Interviewer: The target is a SAV-6107-like HEPN domain-containing protein from Corynebacterium: MSTVVSATFYRAQDRKADFLSRAYGLLDQAHSYLRAGDLLLAVDCGYQAALRAAGARLVGGRARGSAWERLRRIDAAGARQAAHFQGWSAVRARAVVGLDIGKSATEVNIFLADVASFIEEVEGRLPLVA

The starting design is a 63-residue minibinder: SILDTLRPILDYLLEFIAANSDVDSGDDGDADGDEAEKKKKLKRKVDPARKLAAAIVKILKAQ

Predicted structure:
């Protein structure tokens, strides 16, 4: 009985950790694109990182809808993040097809900082002191 | 003109992509069978839409 519950719990924690690891990797890649001046790829990679962070928060859930619709229903913090990132959905769609996104490098940098903040929030850890 | 024909198609594809790309979060394994299958079917529609939209963008840029 407890072994079955423990195995299910560990699989969910492993999936959450995998989502977060992928989110951090995509965010690092997005920063590399931004440094190279490729705003379109920076936004696409950053948005993908945000989706992975949402996936990490949603592990074990069975709610219906998009990642942002599902996240919105979790709590007030989830609703704020979902509203913010859903507002970038159209910008990301333009980025993935090669259209100008109407964003400056500064605006993209702020967007990536928002993604970083979201990943850390989902991770739920105390700030690392060292 | 070709531009007048392609622009409305591109606009539709962009709206479709934006509305339907936020289900590919890598969380398929957590959804129940019906919901997981719906998300996979939607992804199969979104990927060609992205490719077609990108092709249209290349045509428009070549003008």
């Amino acid at each position: 009985m407890s072994t079955v519950v423990s195995a299910t719990f560990y699989r969910a924690q492993d999936r959450k950790a995998d989502f977060l690891s992928r989110a951090y990797g995509l965010l690092d890649q997005a920063h590399s694109y931004l440094r190279a001046g490729d705003l379109l790829l920076a936004v696409d990679c950053g948005y993908q990182a945000a989706l992975r962070a949402a996936g990490a928060r949603l592990v074990g859930g069975r709610a219906r809808g998009s990642a942002w619709e599902r996240l919105r229903r979790i709590d007030a913090a989830g609703a704020r993040q979902a509203a913010h990132f859903q507002g970038w959905s159209a910008v990301r769609a333009r980025a993935v097809v090669g259209l100008d996104i109407g964003k400056s490098a500064t605006e993209v940098n702020i967007f990536l900082a928002d993604v970083a903040s979201f990943i850390e929030e989902v991770e739920g850890r105390l700030p690392l002191v060292a | 003109s070709i531009l007048d024909t392609l622009r409305p198609i591109l606009d539709y594809l962009l709206e479709f992509i934006a509305a339907n790309s936020d289900v590919d979060s890598g969380d398929d394994g957590d959804a129940d069978g019906d919901e997981a299958e719906k998300k996979k079917k939607l992804k199969r529609k979104v990927d060609p839409a992205r490719k077609l939209a990108a092709a249209i963008v290349k045509i428009l840029k070549a003008q």

How does it sit?

Designer: Every structure and binding change here comes from a computational model, not from measurement. The binder has two helices joined by an acidic loop. Its helical residues L14, I17, A53, A54 and V57 cover a patch formed by target A93, R94, V97 and L99, while D22 hydrogen-bonds to target Y47, W68 and S89. Binder D27, D30 and E35 form salt bridges with target R70, R15 and R64, respectively.

Interviewer: What does S21T/D27A/E35K/R50K do?

Designer: It removes the D27 and E35 bridges and alters S21 and R50, both near target R92. The step is predicted to be very damaging. T21 hydrogen-bonds to target R92, and A27 and K50 meet target A67 and V96, but D30 also loses its bridge. Shedding several charge pairs together may be the cost.

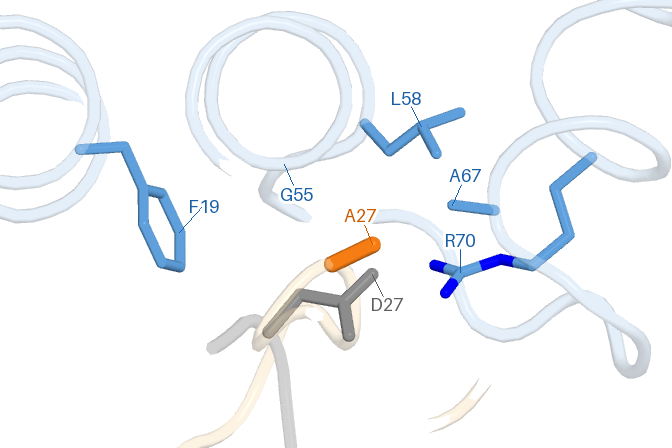
D27A near target F19, A67 and R70, with the old side chain gray, the new one orange and target residues blue. Here and below, any dashes link polar atoms that lie close in one sampled model; the text counts only contacts that most of the models share.

Interviewer: And A18N/D24F/D27Y/V57M?

Designer: A18's backbone bonds to target S89, D24 grazes target L51 and R52, D27 lies against target F19, and V57 covers target V97 and L99. Severe damage is predicted. The binder cannot be placed reliably, so no contacts explain it.

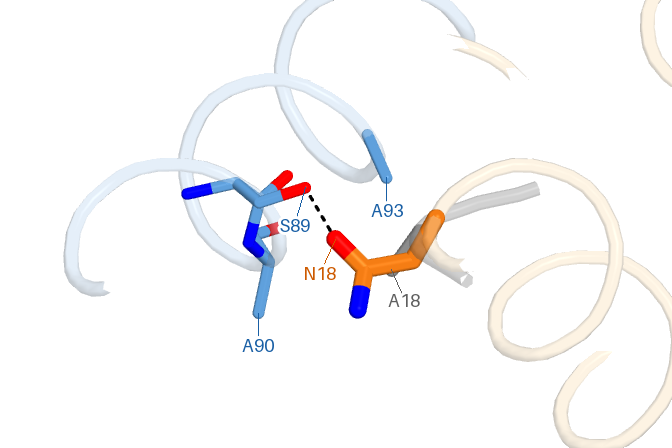
A18N beside target S89, A90 and A93.

Interviewer: What about A31P/D32E/E35G/V57F?

Designer: A31 and D32 have no lasting partners, E35 pairs with target R64, and V57 sits on the patch. This is predicted to be highly damaging, with no dependable binding arrangement. Position 57 may lack room for larger side chains, though neither replacement comes alone.

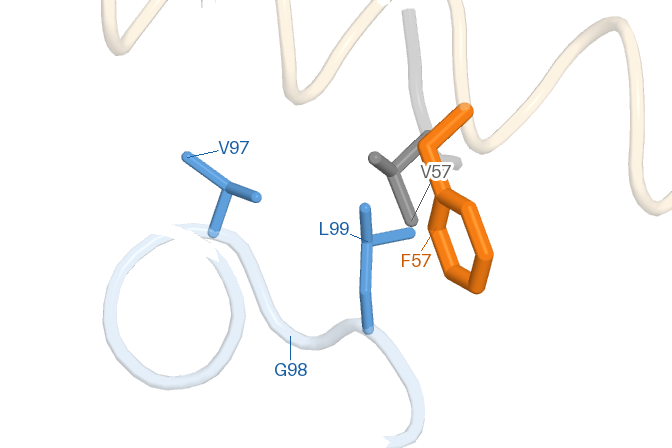
V57F with target V97, G98 and L99.

Interviewer: How does V23I/E35F/K39R/A53N fare?

Designer: V23 brushes target S66, E35 has its bridge, K39 is near target R70, and A53 rests on target V97. The prediction is strongly damaging. With the placement uncertain, the cause stays open.

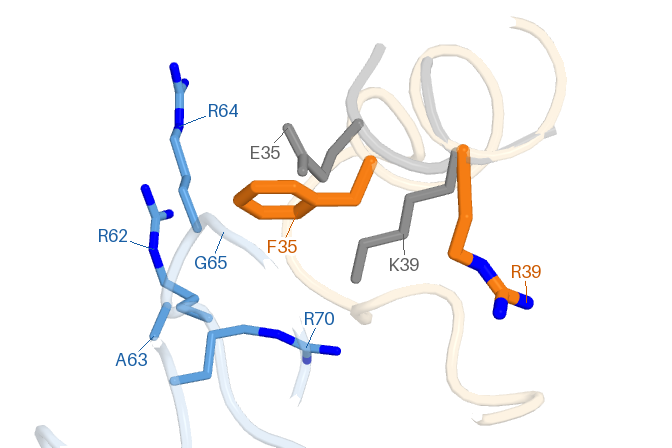
E35F/K39R near target R64, G65 and R70.

Interviewer: What happens with A18S/D22N/D30V/D32A?

Designer: A18 and D22 supply the first helix's hydrogen bonds, D30 pairs with target R15, and D32 is free. These substitutions are predicted to be damaging. S18 bonds to the backbone of target A90, but N22 merely leans on target S66, and V30 cannot form a salt bridge. Asparagine replaces a hydrogen-bond acceptor with a donor, which may unravel D22's network.

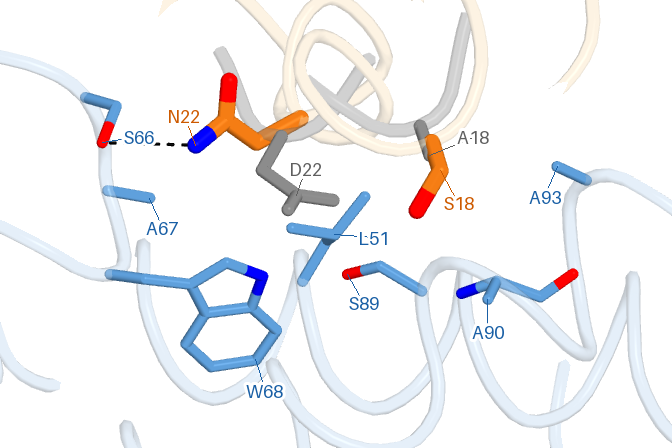
D22N/A18S among target S66, W68, S89 and A90.

Interviewer: And L14M/D24K/D30Y/E35Q?

Designer: L14 nestles against target A93, R94 and L99, D24 makes glancing contact, and D30 and E35 hold their bridges. The change is predicted to be very damaging. M14 adds target V97 and K24 meets target G55, but both bridges vanish and I17 leaves target A93. Removing so much negative charge probably suits this arginine-rich surface poorly.

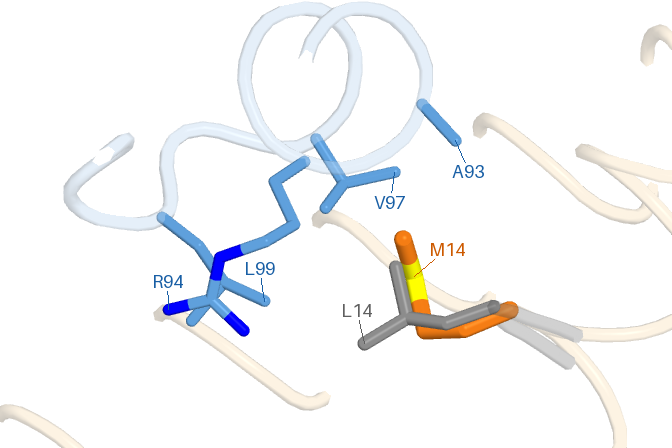
L14M against target A93, R94, V97 and L99.

Interviewer: What comes of D30E/K38R/A53G?

Designer: D30 pairs with target R15, K38 sits near the like-charged target R64, and A53 touches target V97. This step is predicted to be advantageous and becomes the best design so far. E30 keeps the bridge and also lies against target R15, perhaps thanks to its longer reach. R38 and G53 make only light contact, L14 gains target V97, and S21 takes over target Y47 from D22. No substitution can be credited alone.

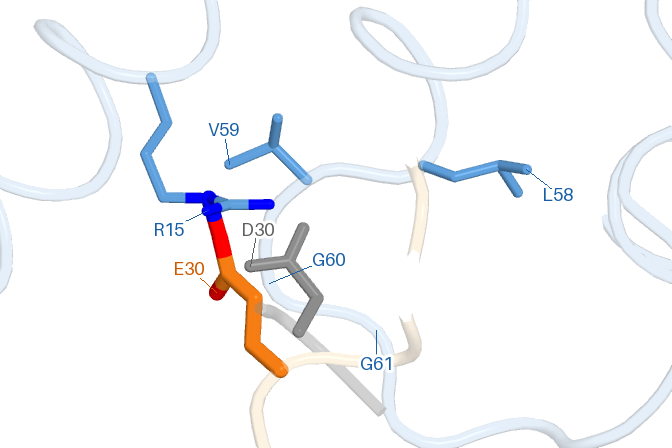
D30E beside target R15, V59 and G60.

Interviewer: From there, what about L14N/D32L/E35L?

Designer: L14 covers the patch, D32 now pairs with target R64, and E35 bonds to the backbone of target G65. The set is predicted to be severely damaging. No trustworthy arrangement emerges, though polar asparagine plausibly makes a poor substitute for leucine on a largely nonpolar surface.

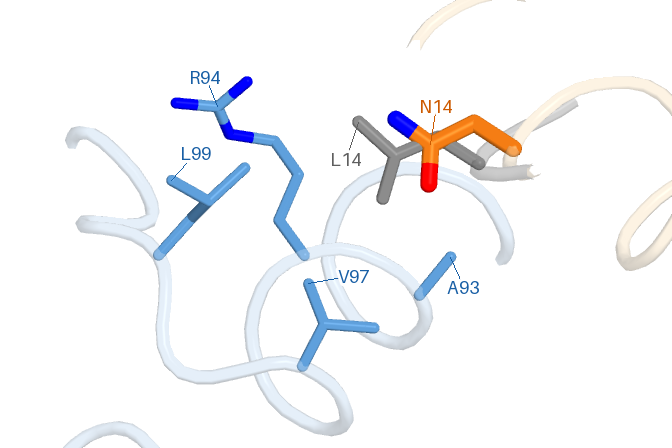
L14N, laid onto the earlier design's pose, with target A93, R94, V97 and L99.

Interviewer: And G26I/D27F/A31D/D32W?

Designer: G26 skims target F19 and R52, A31 is free, and D27 and D32 pair with target R70 and R64. These are predicted to be tolerated, with little change, and are not kept. F27 and W32 find no stable partners, while D22 gains contacts with target S66 and W68, possibly compensating for the lost bridges.

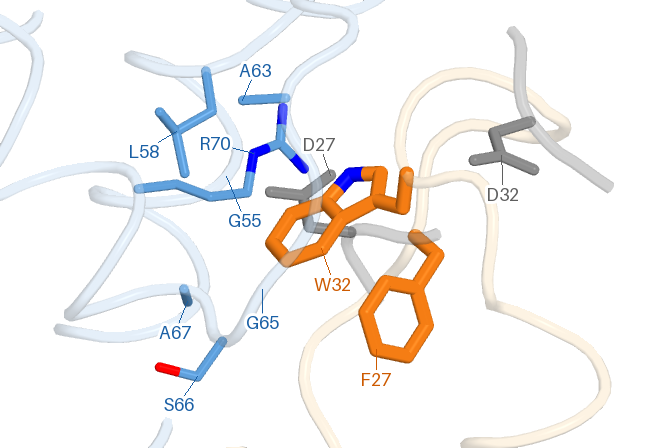
D27F/D32W near target L58, S66, A67 and R70.

Interviewer: How about L14W/G26F/D27Q/R50F?

Designer: L14 lies on the patch, G26 and D27 are beside target F19, and R50 rests on target V96. Predictions make this very damaging. There is no reliable structure to inspect, so crowding by the aromatic rings is only a guess.

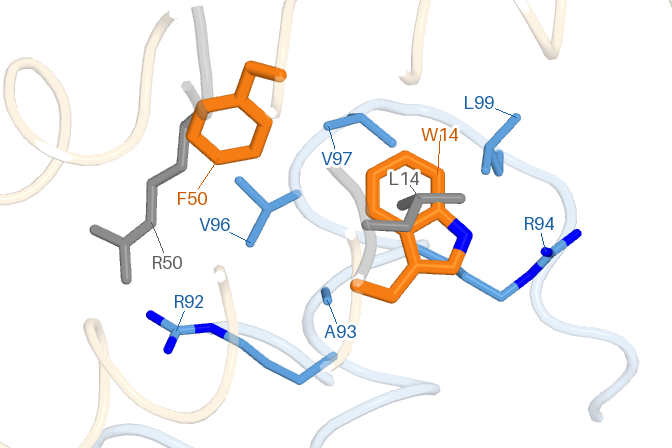
L14W/R50F with target R92, A93, V96 and V97.

Interviewer: What does A18E/E30P/E35W/G53I do?

Designer: A18 touches target S89 and A90, E30 holds target R15, E35 bonds to target G65, and G53 grazes target V97. The step is predicted to be tolerated, about level with the best design so far, which stays. E18 keeps alanine's partners, P30 meets target R62 and A63, W35 meets target G65 and S66, and I53 reaches target V97. This packing may offset the lost bridge and L14's reduced contact.

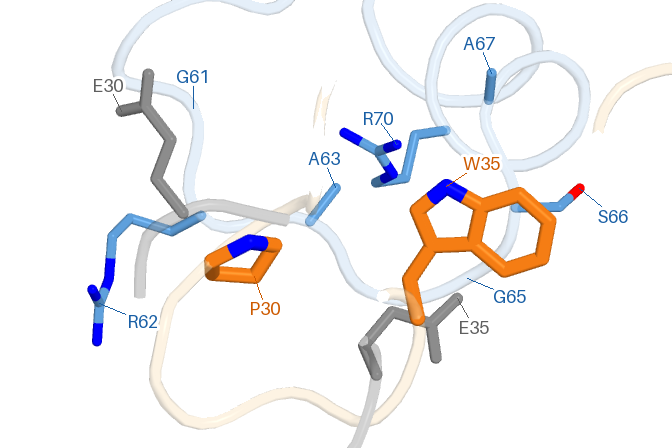
E30P/E35W, with the old binder laid onto the new pose, near target R62, A63, G65 and S66.

Interviewer: And L14F/I17V/A18G/D32Q?

Designer: L14, I17 and A18 line the target helix around A90 and A93, while D32 pairs with target R64. A strongly damaging effect is predicted. The binder sits differently, with F14 on target R92 and V96, and V17 and Q32 disengaged. Reshaping this helical face probably spoils its original fit.

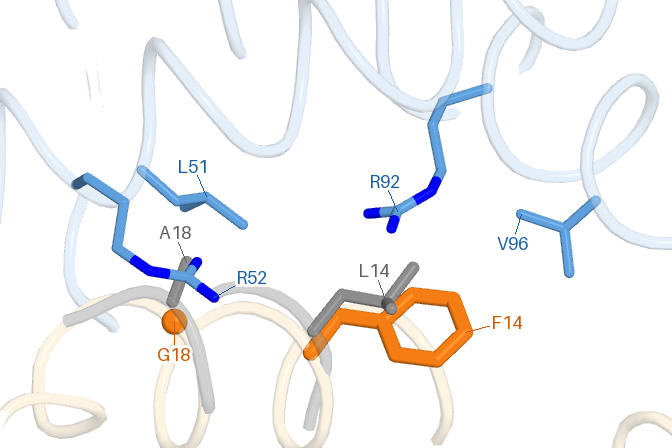
L14F/A18G, with the old binder laid onto the new pose, near target L51, R52, R92 and V96.

Interviewer: What about S25D/D27L/D34E/K61R?

Designer: S25 touches target L51, D27 engages target F19 and R70, D34 brushes target R64, and K61 bonds to the backbone of target G98. The combination is predicted to be advantageous and is carried forward. L27 settles against target F19, G55, L58 and V59, D25 meets target A67, and D22 gains bonds to target S66 and W68. E34 and R61 behave like their predecessors. Leucine's nonpolar packing may outweigh the bridge it replaces, although its effect is not isolated.

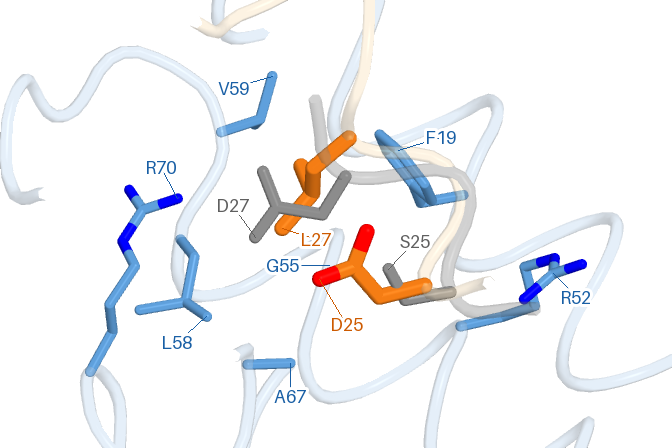
D27L/S25D among target F19, G55, L58, V59 and A67.

Interviewer: How does P8A/D28E/A31M/K40R fare?

Designer: None of the old residues touches the target consistently. The step is predicted to be advantageous, giving a new best design so far. Only M31 even grazes the target, at G65 and R70. Elsewhere, D24 regains a bridge to target R92, and D25 and L27 add packing on target L51 and A67. Direct contacts do not explain the gain; the loop may settle differently.

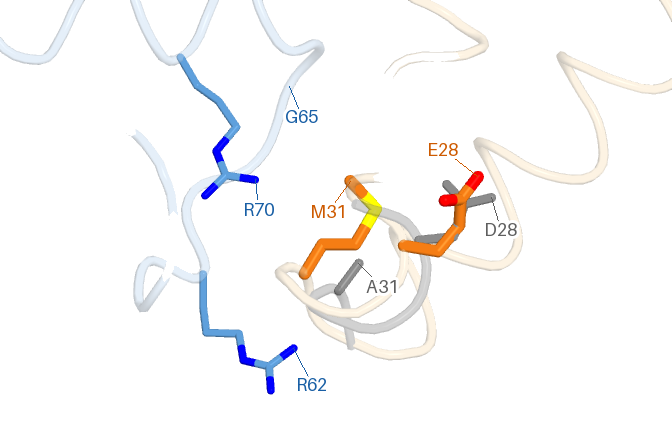
A31M/D28E near target R62, G65 and R70.

Interviewer: And D25S/E30D/E37A?

Designer: D25 bonds to the backbone of target A67, E30 engages target R15, V59, G60 and R70, and E37 is free. This is predicted to be damaging. S25 makes only faint contact, D30 retains just target R15, and D22 loses hydrogen bonds. The shorter side chains may no longer reach the target backbone.

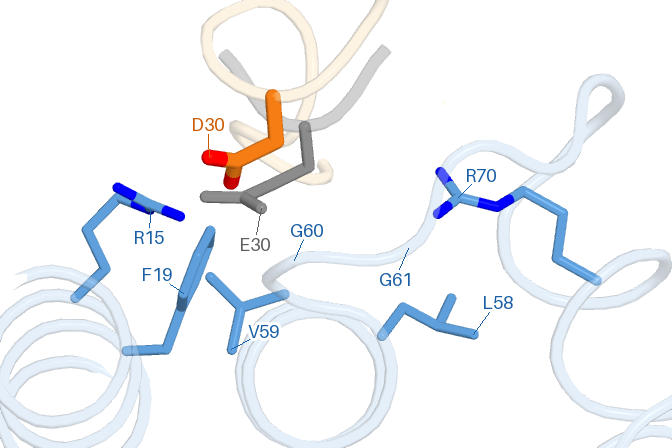
E30D with target R15, V59, G60 and R70.

Interviewer: What happens with S21I/D22F/E30Y/A54W?

Designer: S21 hydrogen-bonds to target S89 and R92, and D22 to target S66, A67 and W68. E30 holds target R15, and A54 touches target V97. The result is predicted to be highly damaging, with no credible placement. Bulky replacements probably sacrifice polar bonds and crowd the interface.

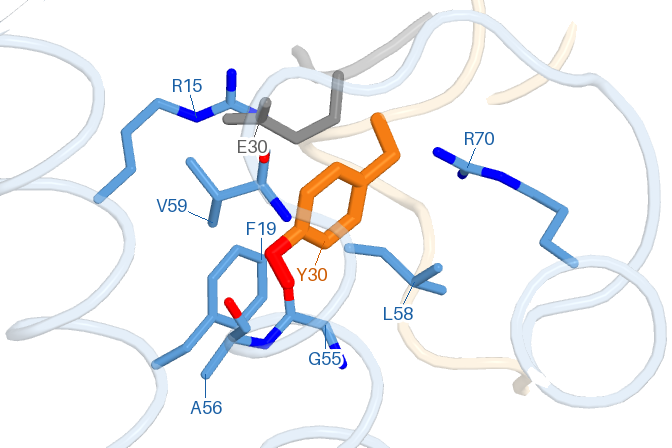
E30Y near target R15, F19, V59 and R70.

Interviewer: Which design is best overall?

Designer: It combines D30E/K38R/A53G, S25D/D27L/D34E/K61R and P8A/D28E/A31M/K40R. Its interface is modelled confidently, and its predicted binding is far better than the starting design's: SILDTLRAILDYLLEFIAANSDVDDGLEGEMDGEEAERKRKLKRKVDPARKLGAAIVKILRAQ

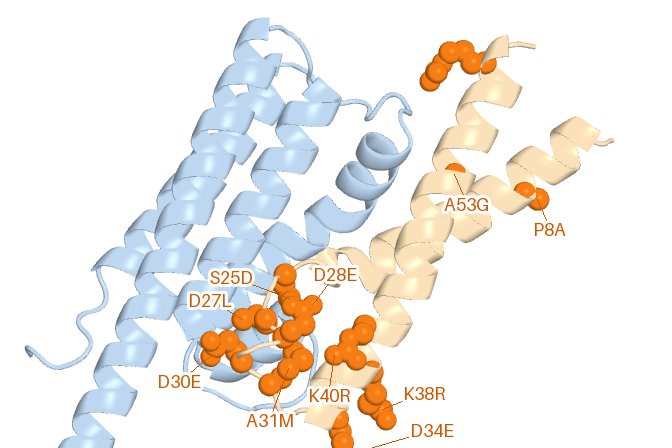
The whole final complex, target pale blue and binder pale orange, with side chains that differ from the start as orange spheres.

Interviewer: What does this target want from a binder?

Designer: The predictions favor modest nonpolar side chains, binder L14, I17, A54 and V57, over target A93, V97 and L99. They favor small hydrogen-bonding residues at S21 and D22, and leucine at 27 against target F19 and L58. In the loop they favor acids: D24, E30 and D32 facing target R92, R15 and R64, and D25 reaching the backbone of target A67.

They disfavor replacing L14 or D22, enlarging 54 or 57, and stripping several salt bridges without compensation, although some bridges can be traded for packing. Because substitutions always come in groups, each preference remains an inference.